The starting design was a 120-residue nanobody modelled against a RelE/StbE family addiction module toxin.

Target: MAYEIIWQPRATNAAVRFLQEDPQGLAAVYEAVDALGEDPRPRGSFAFGSTDIRRLHVGDYRVLYVIEEAVIRIIVTSLGRVPG

Starting nanobody: QVQLVESGGGMVQPGGSLRLSCAASGFNFSNKQMSWVRRAPGKGPEWVSDIYPRSGETWYADSVKGRFTISRDNAKNTLYLQMNSLKPEDTALYYCARLILERKKLSLHWGQGTQVTVSS

Predicted starting complex, target first:
Amino acid sequence: MAYEIIWQPRATNAAVRFLQEDPQGLAAVYEAVDALGEDPRPRGSFAFGSTDIRRLHVGDYRVLYVIEEAVIRIIVTSLGRVPG
Amino acid sequence: QVQLVESGGGMVQPGGSLRLSCAASGFNFSNKQMSWVRRAPGKGPEWVSDIYPRSGETWYADSVKGRFTISRDNAKNTLYLQMNSLKPEDTALYYCARLILERKKLSLHWGQGTQVTVSS
Repeated sequence: MAYEIIWQPRATNAAVRFLQEDPQGLAAVYEAVDALGEDPRPRGSFAFGSTDIRRLHVGDYRVLYVIEEAVIRIIVTSLGRVPG
Repeated sequence: QVQLVESGGGMVQPGGSLRLSCAASGFNFSNKQMSWVRRAPGKGPEWVSDIYPRSGETWYADSVKGRFTISRDNAKNTLYLQMNSLKPEDTALYYCARLILERKKLSLHWGQGTQVTVSS
């Protein structure tokens, strides 16, 4: 029972920008997000208002995502990088 | 192992049309979100369009809305971009992209891309 993972336009836009700036850091983000398909609430993920709205921490990156349990889907809504 | 090979580019006059193709191999194409990204001369990469795997929902950058149509054929592992009403501003190297990295590399650079040139 692996969740389908999709990225909304805002998150895709950020990923395209970060690909140029930090390809290694973005690679880590994608690996962590891909793993959400089998474990939607891993250790590095924190509830953000409800148990289904989550923030995943990957290095300097923060990934906001929503778990849609009824359709077995995860929606990546935004991707941000905190300053070092 | 993952390969994305773009084709269908060329030179057209303003107002013309082109259909880009992206042949995909080495991964389960049918369950992946796919994107088109372009790079104009002297500019950074610009997201153009997305297509979602299950719902088939599509999204477009404002600059191409109403003129470009993304589609996919999962039986042929092929992504398409129908480009109509082309403008000189659409001149760019077009890449198909998979949003999921394998081993530290995004799929934006598999293959050479396909060049679209819109000029009189």

Numbering is sequential along each chain, rather than by an antibody scheme. The nanobody's CDR1 and CDR2 lay against the toxin strand bearing Glu4, Ile6 and Trp7. Its framework covered the toxin's helical residues Pro9, Thr12, Val16 and Gln20, and four CDR3 leucines met a helical patch formed by toxin Leu19, Leu26 and Tyr30. All structures and binding effects described here were predicted, not measured.

## Mutant 1: Q33R and S107T

In CDR1, Gln33 lay against toxin Trp7 and hydrogen-bonded to its backbone; Ser107 in CDR3 had no stable contact. Predicted affinity increased, and this mutant became the reference, the design on which further mutations were made and judged.

Arg33 stayed against Trp7 and hydrogen-bonded to toxin Thr12 in place of nanobody Asp50, while Thr107 remained free. The nanobody shifted, gaining hydrogen bonds from its Arg54 and Ser55 to toxin Ala2 and Glu4, respectively. Arginine's longer reach probably favored this arrangement.

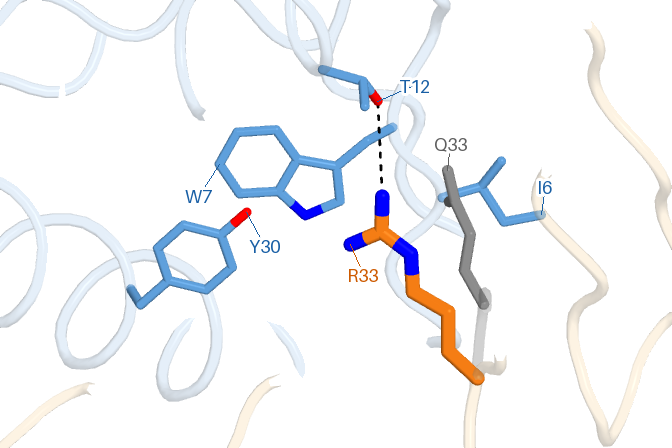
Q33R near toxin Trp7 and Thr12, with the old side chain gray, the new one orange and target residues blue. These views use one predicted model apiece and draw its polar contacts as dashes; the text follows the consensus of the predictions, so the two can differ.

## Mutant 2: L99F

Leu99 in CDR3 rested on toxin Tyr30. With phenylalanine the modelled interface improved, and the mutation was carried forward. The partner was unchanged, suggesting that a broad aromatic ring fitted the tyrosine better.

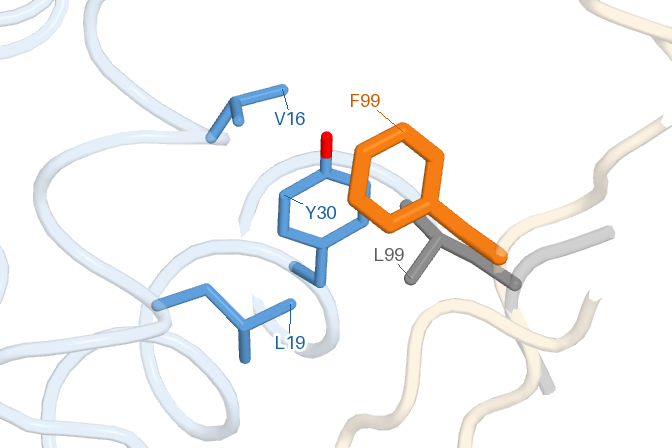
L99F beside toxin Val16, Leu19 and Tyr30.

## Mutant 3: R54P and E57Y

In CDR2, Arg54 formed a salt bridge with toxin Glu4 and hydrogen bonds to the toxin backbone at Ala2, Val71 and Ile72. Glu57 touched toxin Ile6 and paired with toxin Arg73. The mutant was a poorer predicted binder. Pro54 only grazed Glu4, and Tyr57 lay against Ile6 and Arg73. The lost polar bonds probably outweighed new contacts made by CDR3.

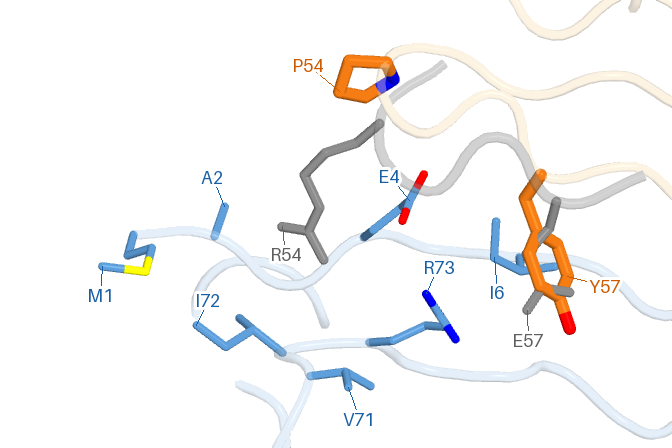
R54P and E57Y with toxin Glu4, Ile6 and Arg73.

## Mutant 4: L101R and L108V

In CDR3, Leu101 contacted toxin Ala27 and Glu31, while Leu108 brushed toxin Leu19. Predicted affinity decreased sharply. Arg101 kept both partners and added a salt bridge to toxin Asp34, and Val108 still brushed Leu19, so the contacts did not explain the loss.

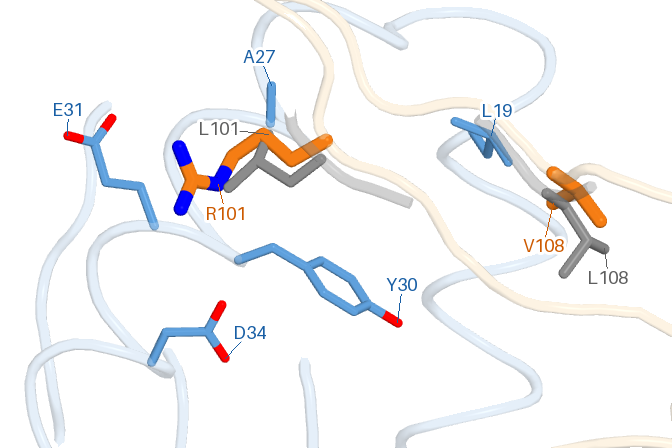
L101R and L108V with toxin Leu19, Ala27, Glu31 and Asp34.

## Mutant 5: L106Y

Leu106 in CDR3 sat among toxin Leu19, Leu26, Ala27 and Tyr30. Tyrosine was predicted to be strongly deleterious. It retained Ala27 and Tyr30 but exchanged both leucines for toxin Glu31, suggesting that the larger, more polar side chain did not fit this hydrophobic site.

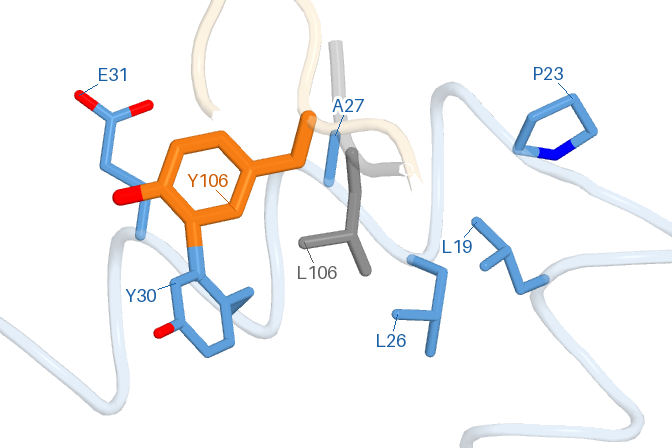
L106Y among toxin Leu19, Leu26, Tyr30 and Glu31.

## Mutant 6: Y52R and L101Y

Tyr52 in CDR2 covered toxin Ile6 and hydrogen-bonded to the toxin backbone at Trp7; Leu101 met toxin Ala27 and Glu31. The modelled interface deteriorated severely. The nanobody could not be placed reliably, and neither mutation could be singled out as the cause.

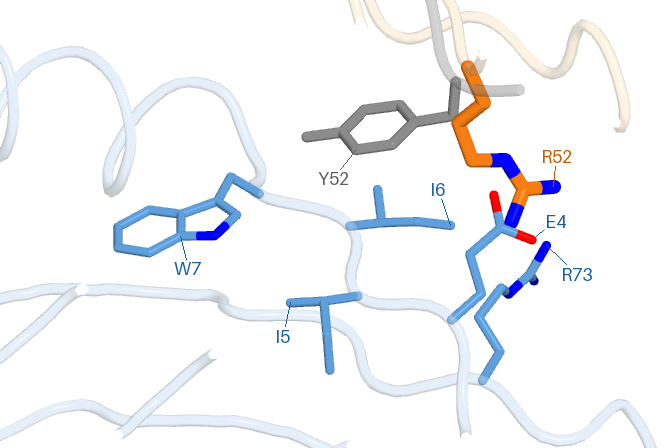
Y52R near toxin Ile6 and Trp7.

## Mutant 7: R54Y and W59S

Arg54 bonded to toxin Glu4 and the nearby backbone, while Trp59, also in CDR2, spanned toxin Ile6, Gln8 and Pro9. Together the mutations were expected to reduce affinity. Tyr54 kept its packing and main-chain bond to Glu4 but lost arginine's salt bridge and other hydrogen bonds. Ser59 reached only Pro9. Either loss could have contributed.

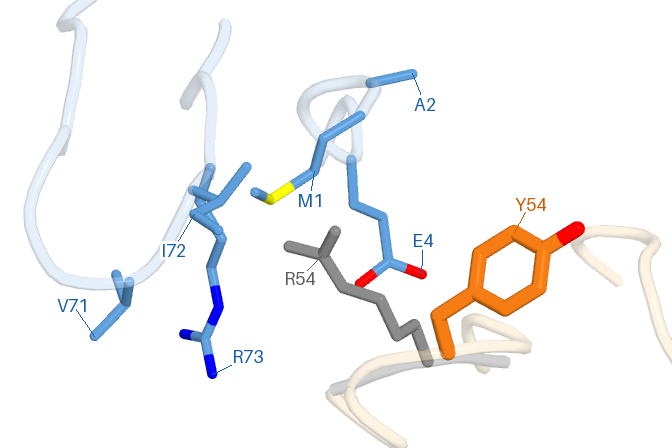
R54Y near toxin Ala2, Glu4 and Ile72.

## Mutant 8: W59M and I100V

Trp59 lay across toxin Ile6, Gln8 and Pro9, whereas Ile100 in CDR3 had no lasting partner. This mutant was a better predicted binder and became the reference. Met59 touched only Pro9 and Val100 remained free, leaving the gain unexplained by contacts and attributable only to the pair.

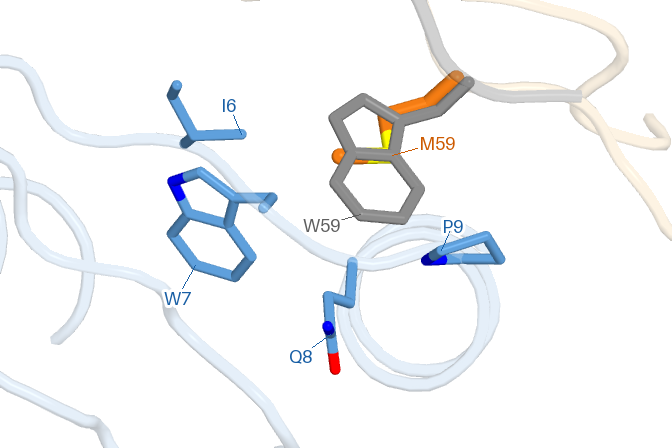
W59M beside toxin Ile6, Gln8 and Pro9.

## Mutant 9: K105I

Lys105 in CDR3 leaned on toxin Pro23. Isoleucine was predicted to be neutral, and the reference kept lysine. Ile105 made no persistent contact, implying that the lysine's packing contributed little.

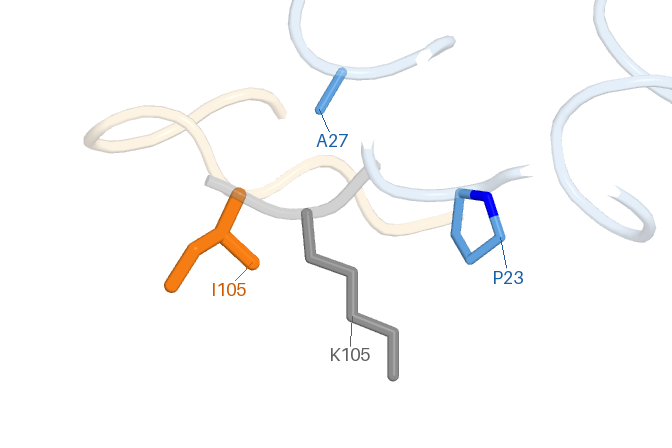
K105I near toxin Pro23 and Ala27.

## Mutant 10: K105Y and L108A

In the reference, Lys105 met toxin Pro23, and Leu108 now rested against toxin Leu19. Predicted affinity decreased greatly. Tyr105 skimmed toxin Gln24 and Ala27, and Ala108 fell short of Leu19. Since position 105 had tolerated isoleucine, shortening Leu108 was the likelier cause, though it was not tested alone.

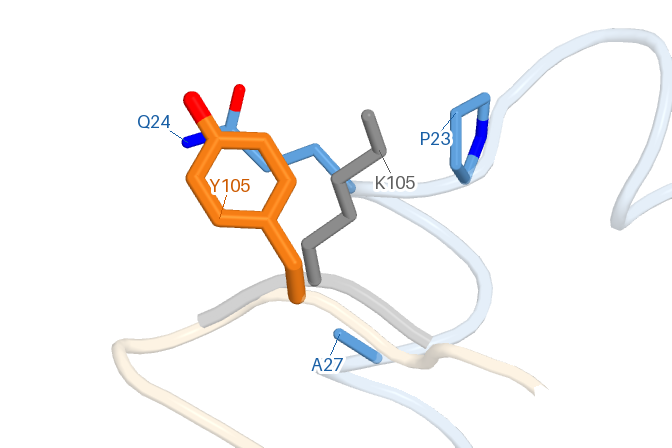
K105Y near toxin Pro23, Gln24 and Ala27.

## Mutant 11: R33Q

Arg33 lay against toxin Trp7 and hydrogen-bonded to toxin Thr12. Restoring glutamine gave a much poorer predicted binder. Gln33 held neither contact, supporting the inference that arginine had driven the gain in mutant 1.

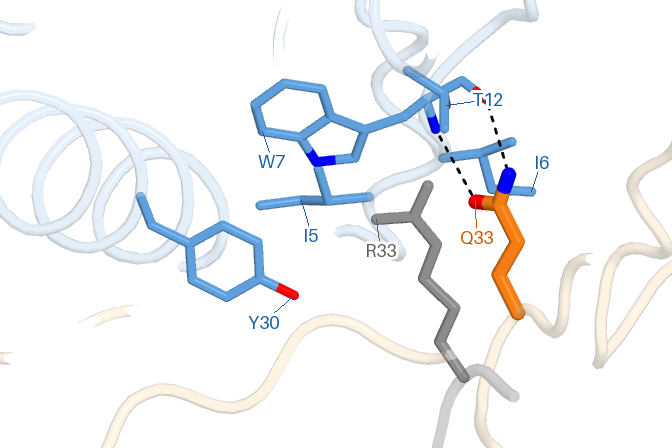
R33Q beside toxin Trp7 and Thr12.

## Mutant 12: Y52N and L101I

Tyr52 engaged toxin Ile6 and the Trp7 backbone, and Leu101 touched toxin Ala27 and Glu31. Predicted affinity was essentially unchanged, and the reference stood. Asn52 and Ile101 preserved the packing, and nanobody Lys105 gained contact with toxin Gln24. That may have offset the loss of hydrogen bonds from position 52 to Trp7 and from nanobody Arg33 to toxin Thr12.

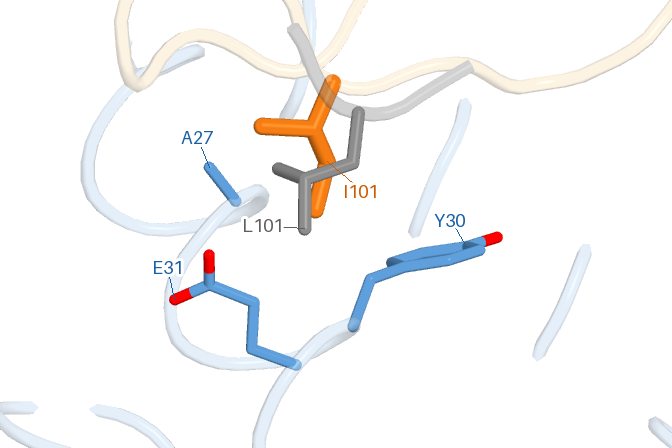
L101I beside toxin Ala27, Tyr30 and Glu31.

## Mutant 13: M59F and K104V

Met59 rested on toxin Pro9, while Lys104 in CDR3 grazed toxin Gln24 and Ala27. The modelled interface deteriorated. Phe59 added contact with toxin Ile6 and Val104 stayed peripheral, so the contacts offered no clear reason.

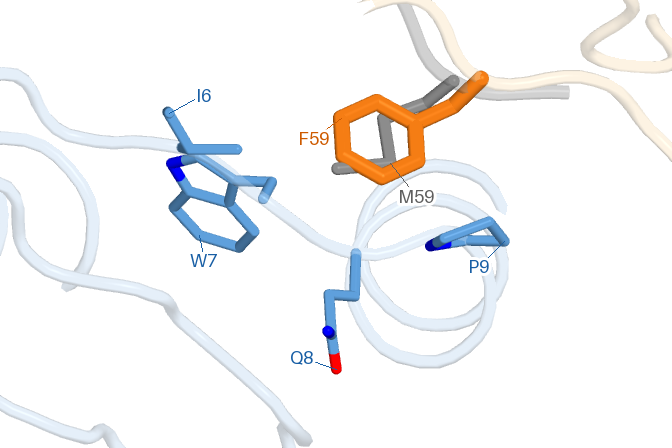
M59F beside toxin Ile6 and Pro9.

## Mutant 14: P53E

Pro53 in CDR2 lay just within reach of toxin Glu4. Glutamate was predicted to be deleterious. It found no stable partner, and neighboring Arg54 lost its main-chain hydrogen bond to Glu4. Proline may have held the loop in shape, and the two glutamates may also have repelled each other.

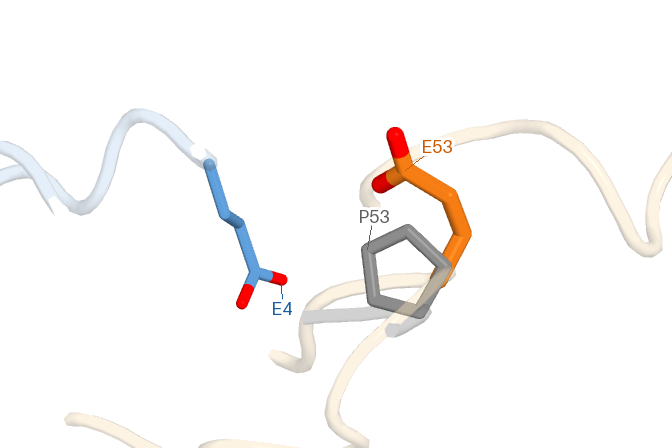
P53E near toxin Glu4.

## Mutant 15: R33Q and K105I

Arg33 bridged toxin Trp7 and Thr12, and Lys105 touched toxin Pro23. The combination was expected to reduce affinity severely, and it yielded no dependable binding geometry. Judging from the single mutants, removing Arg33 was probably responsible.

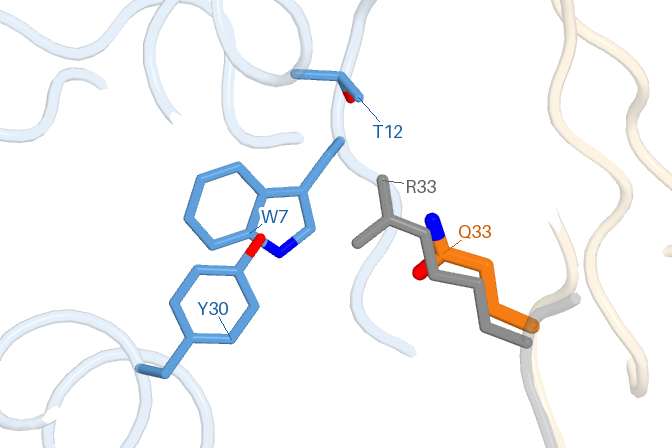
R33Q with toxin Trp7, Thr12 and Tyr30.

## Mutant 16: Y52L and R54Y

Tyr52 and Arg54 together gripped the toxin strand at Glu4, Ile6 and Trp7. Replacing both produced a far poorer predicted binder. Its placement was too uncertain to assign contacts, but removing two sets of polar bonds plausibly undermined the hold of CDR2.

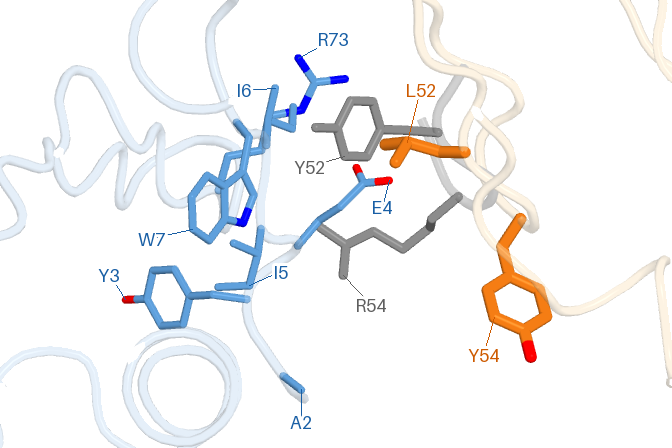
Y52L and R54Y near toxin Glu4, Ile6 and Trp7.

## Mutant 17: Y52I

Tyr52 combined packing against toxin Ile6 with a hydrogen bond to the toxin backbone. With isoleucine, predicted affinity decreased steeply, and no reliable arrangement emerged. Asparagine had lost the same bond without net cost in mutant 12, so isoleucine's branched, wholly nonpolar side chain may itself have fitted poorly.

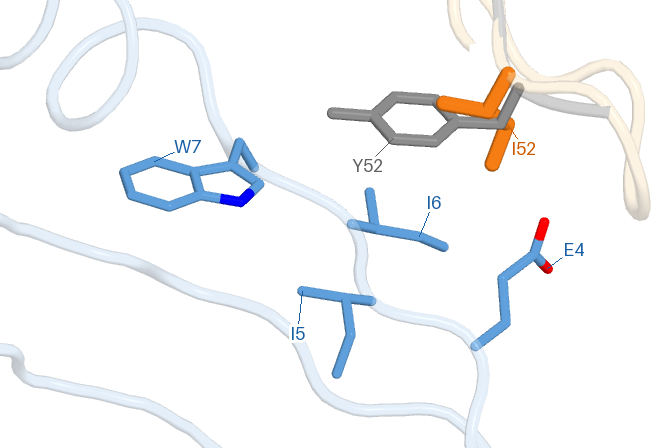
Y52I near toxin Ile6 and Trp7.

## Mutant 18: Y52N and T107Y

Tyr52 contacted toxin Ile6 and Trp7, while Thr107 lightly touched toxin Leu19. The pair was predicted to be deleterious. Asn52 again kept Ile6 without the backbone bond, and Tyr107 only brushed Leu19. The contrast with mutant 12 suggested either a cost from Tyr107 or compensation there by Ile101.

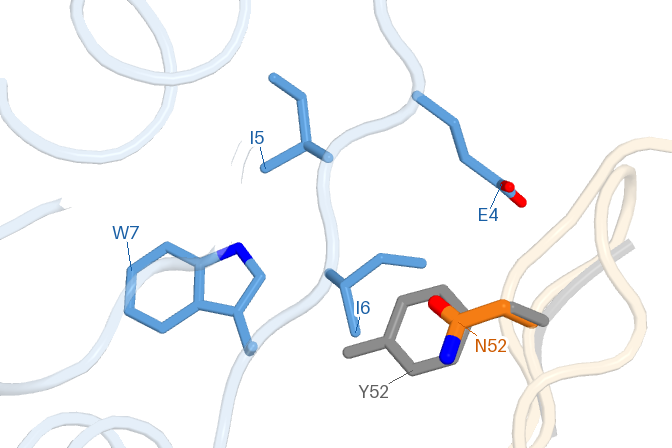
Y52N near toxin Ile6 and Trp7.

## The resulting interface

Mutant 8 was the best design overall and a far better predicted binder than the start, with a confidently modelled interface. It carried Q33R, W59M, L99F, I100V and S107T.

Final nanobody: QVQLVESGGGMVQPGGSLRLSCAASGFNFSNKRMSWVRRAPGKGPEWVSDIYPRSGETMYADSVKGRFTISRDNAKNTLYLQMNSLKPEDTALYYCARFVLERKKLTLHWGQGTQVTVSS

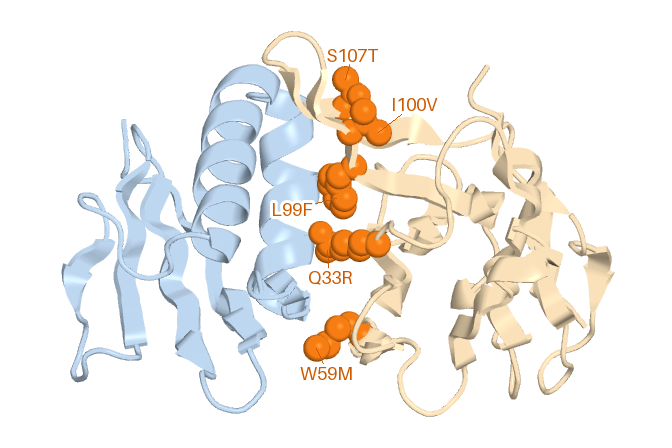
The final complex, with the toxin pale blue, the nanobody pale orange and side chains that differ from the start as orange spheres.

Along the toxin's strand, the predictions favored side chains that both packed and made polar bonds: Arg33 at toxin Trp7 and nearby Thr12, Tyr52 at toxin Ile6 and Trp7, and Arg54 and Glu57 opposite the charges of toxin Glu4 and Arg73. On the helices they favored well-fitted hydrophobic residues: Phe99 on toxin Tyr30, Leu106 against toxin Leu19 and Leu26 and, on evidence from paired mutations only, Leu108 on toxin Leu19 and Met59 on toxin Pro9.

In the nanobody, the predictions disfavored glutamine at 33, isoleucine at 52, glutamate at 53 and tyrosine at 106, as well as every pair that removed Arg54 or shortened Leu108. They tolerated isoleucine at peripheral position 105, and did not consistently reward added contacts.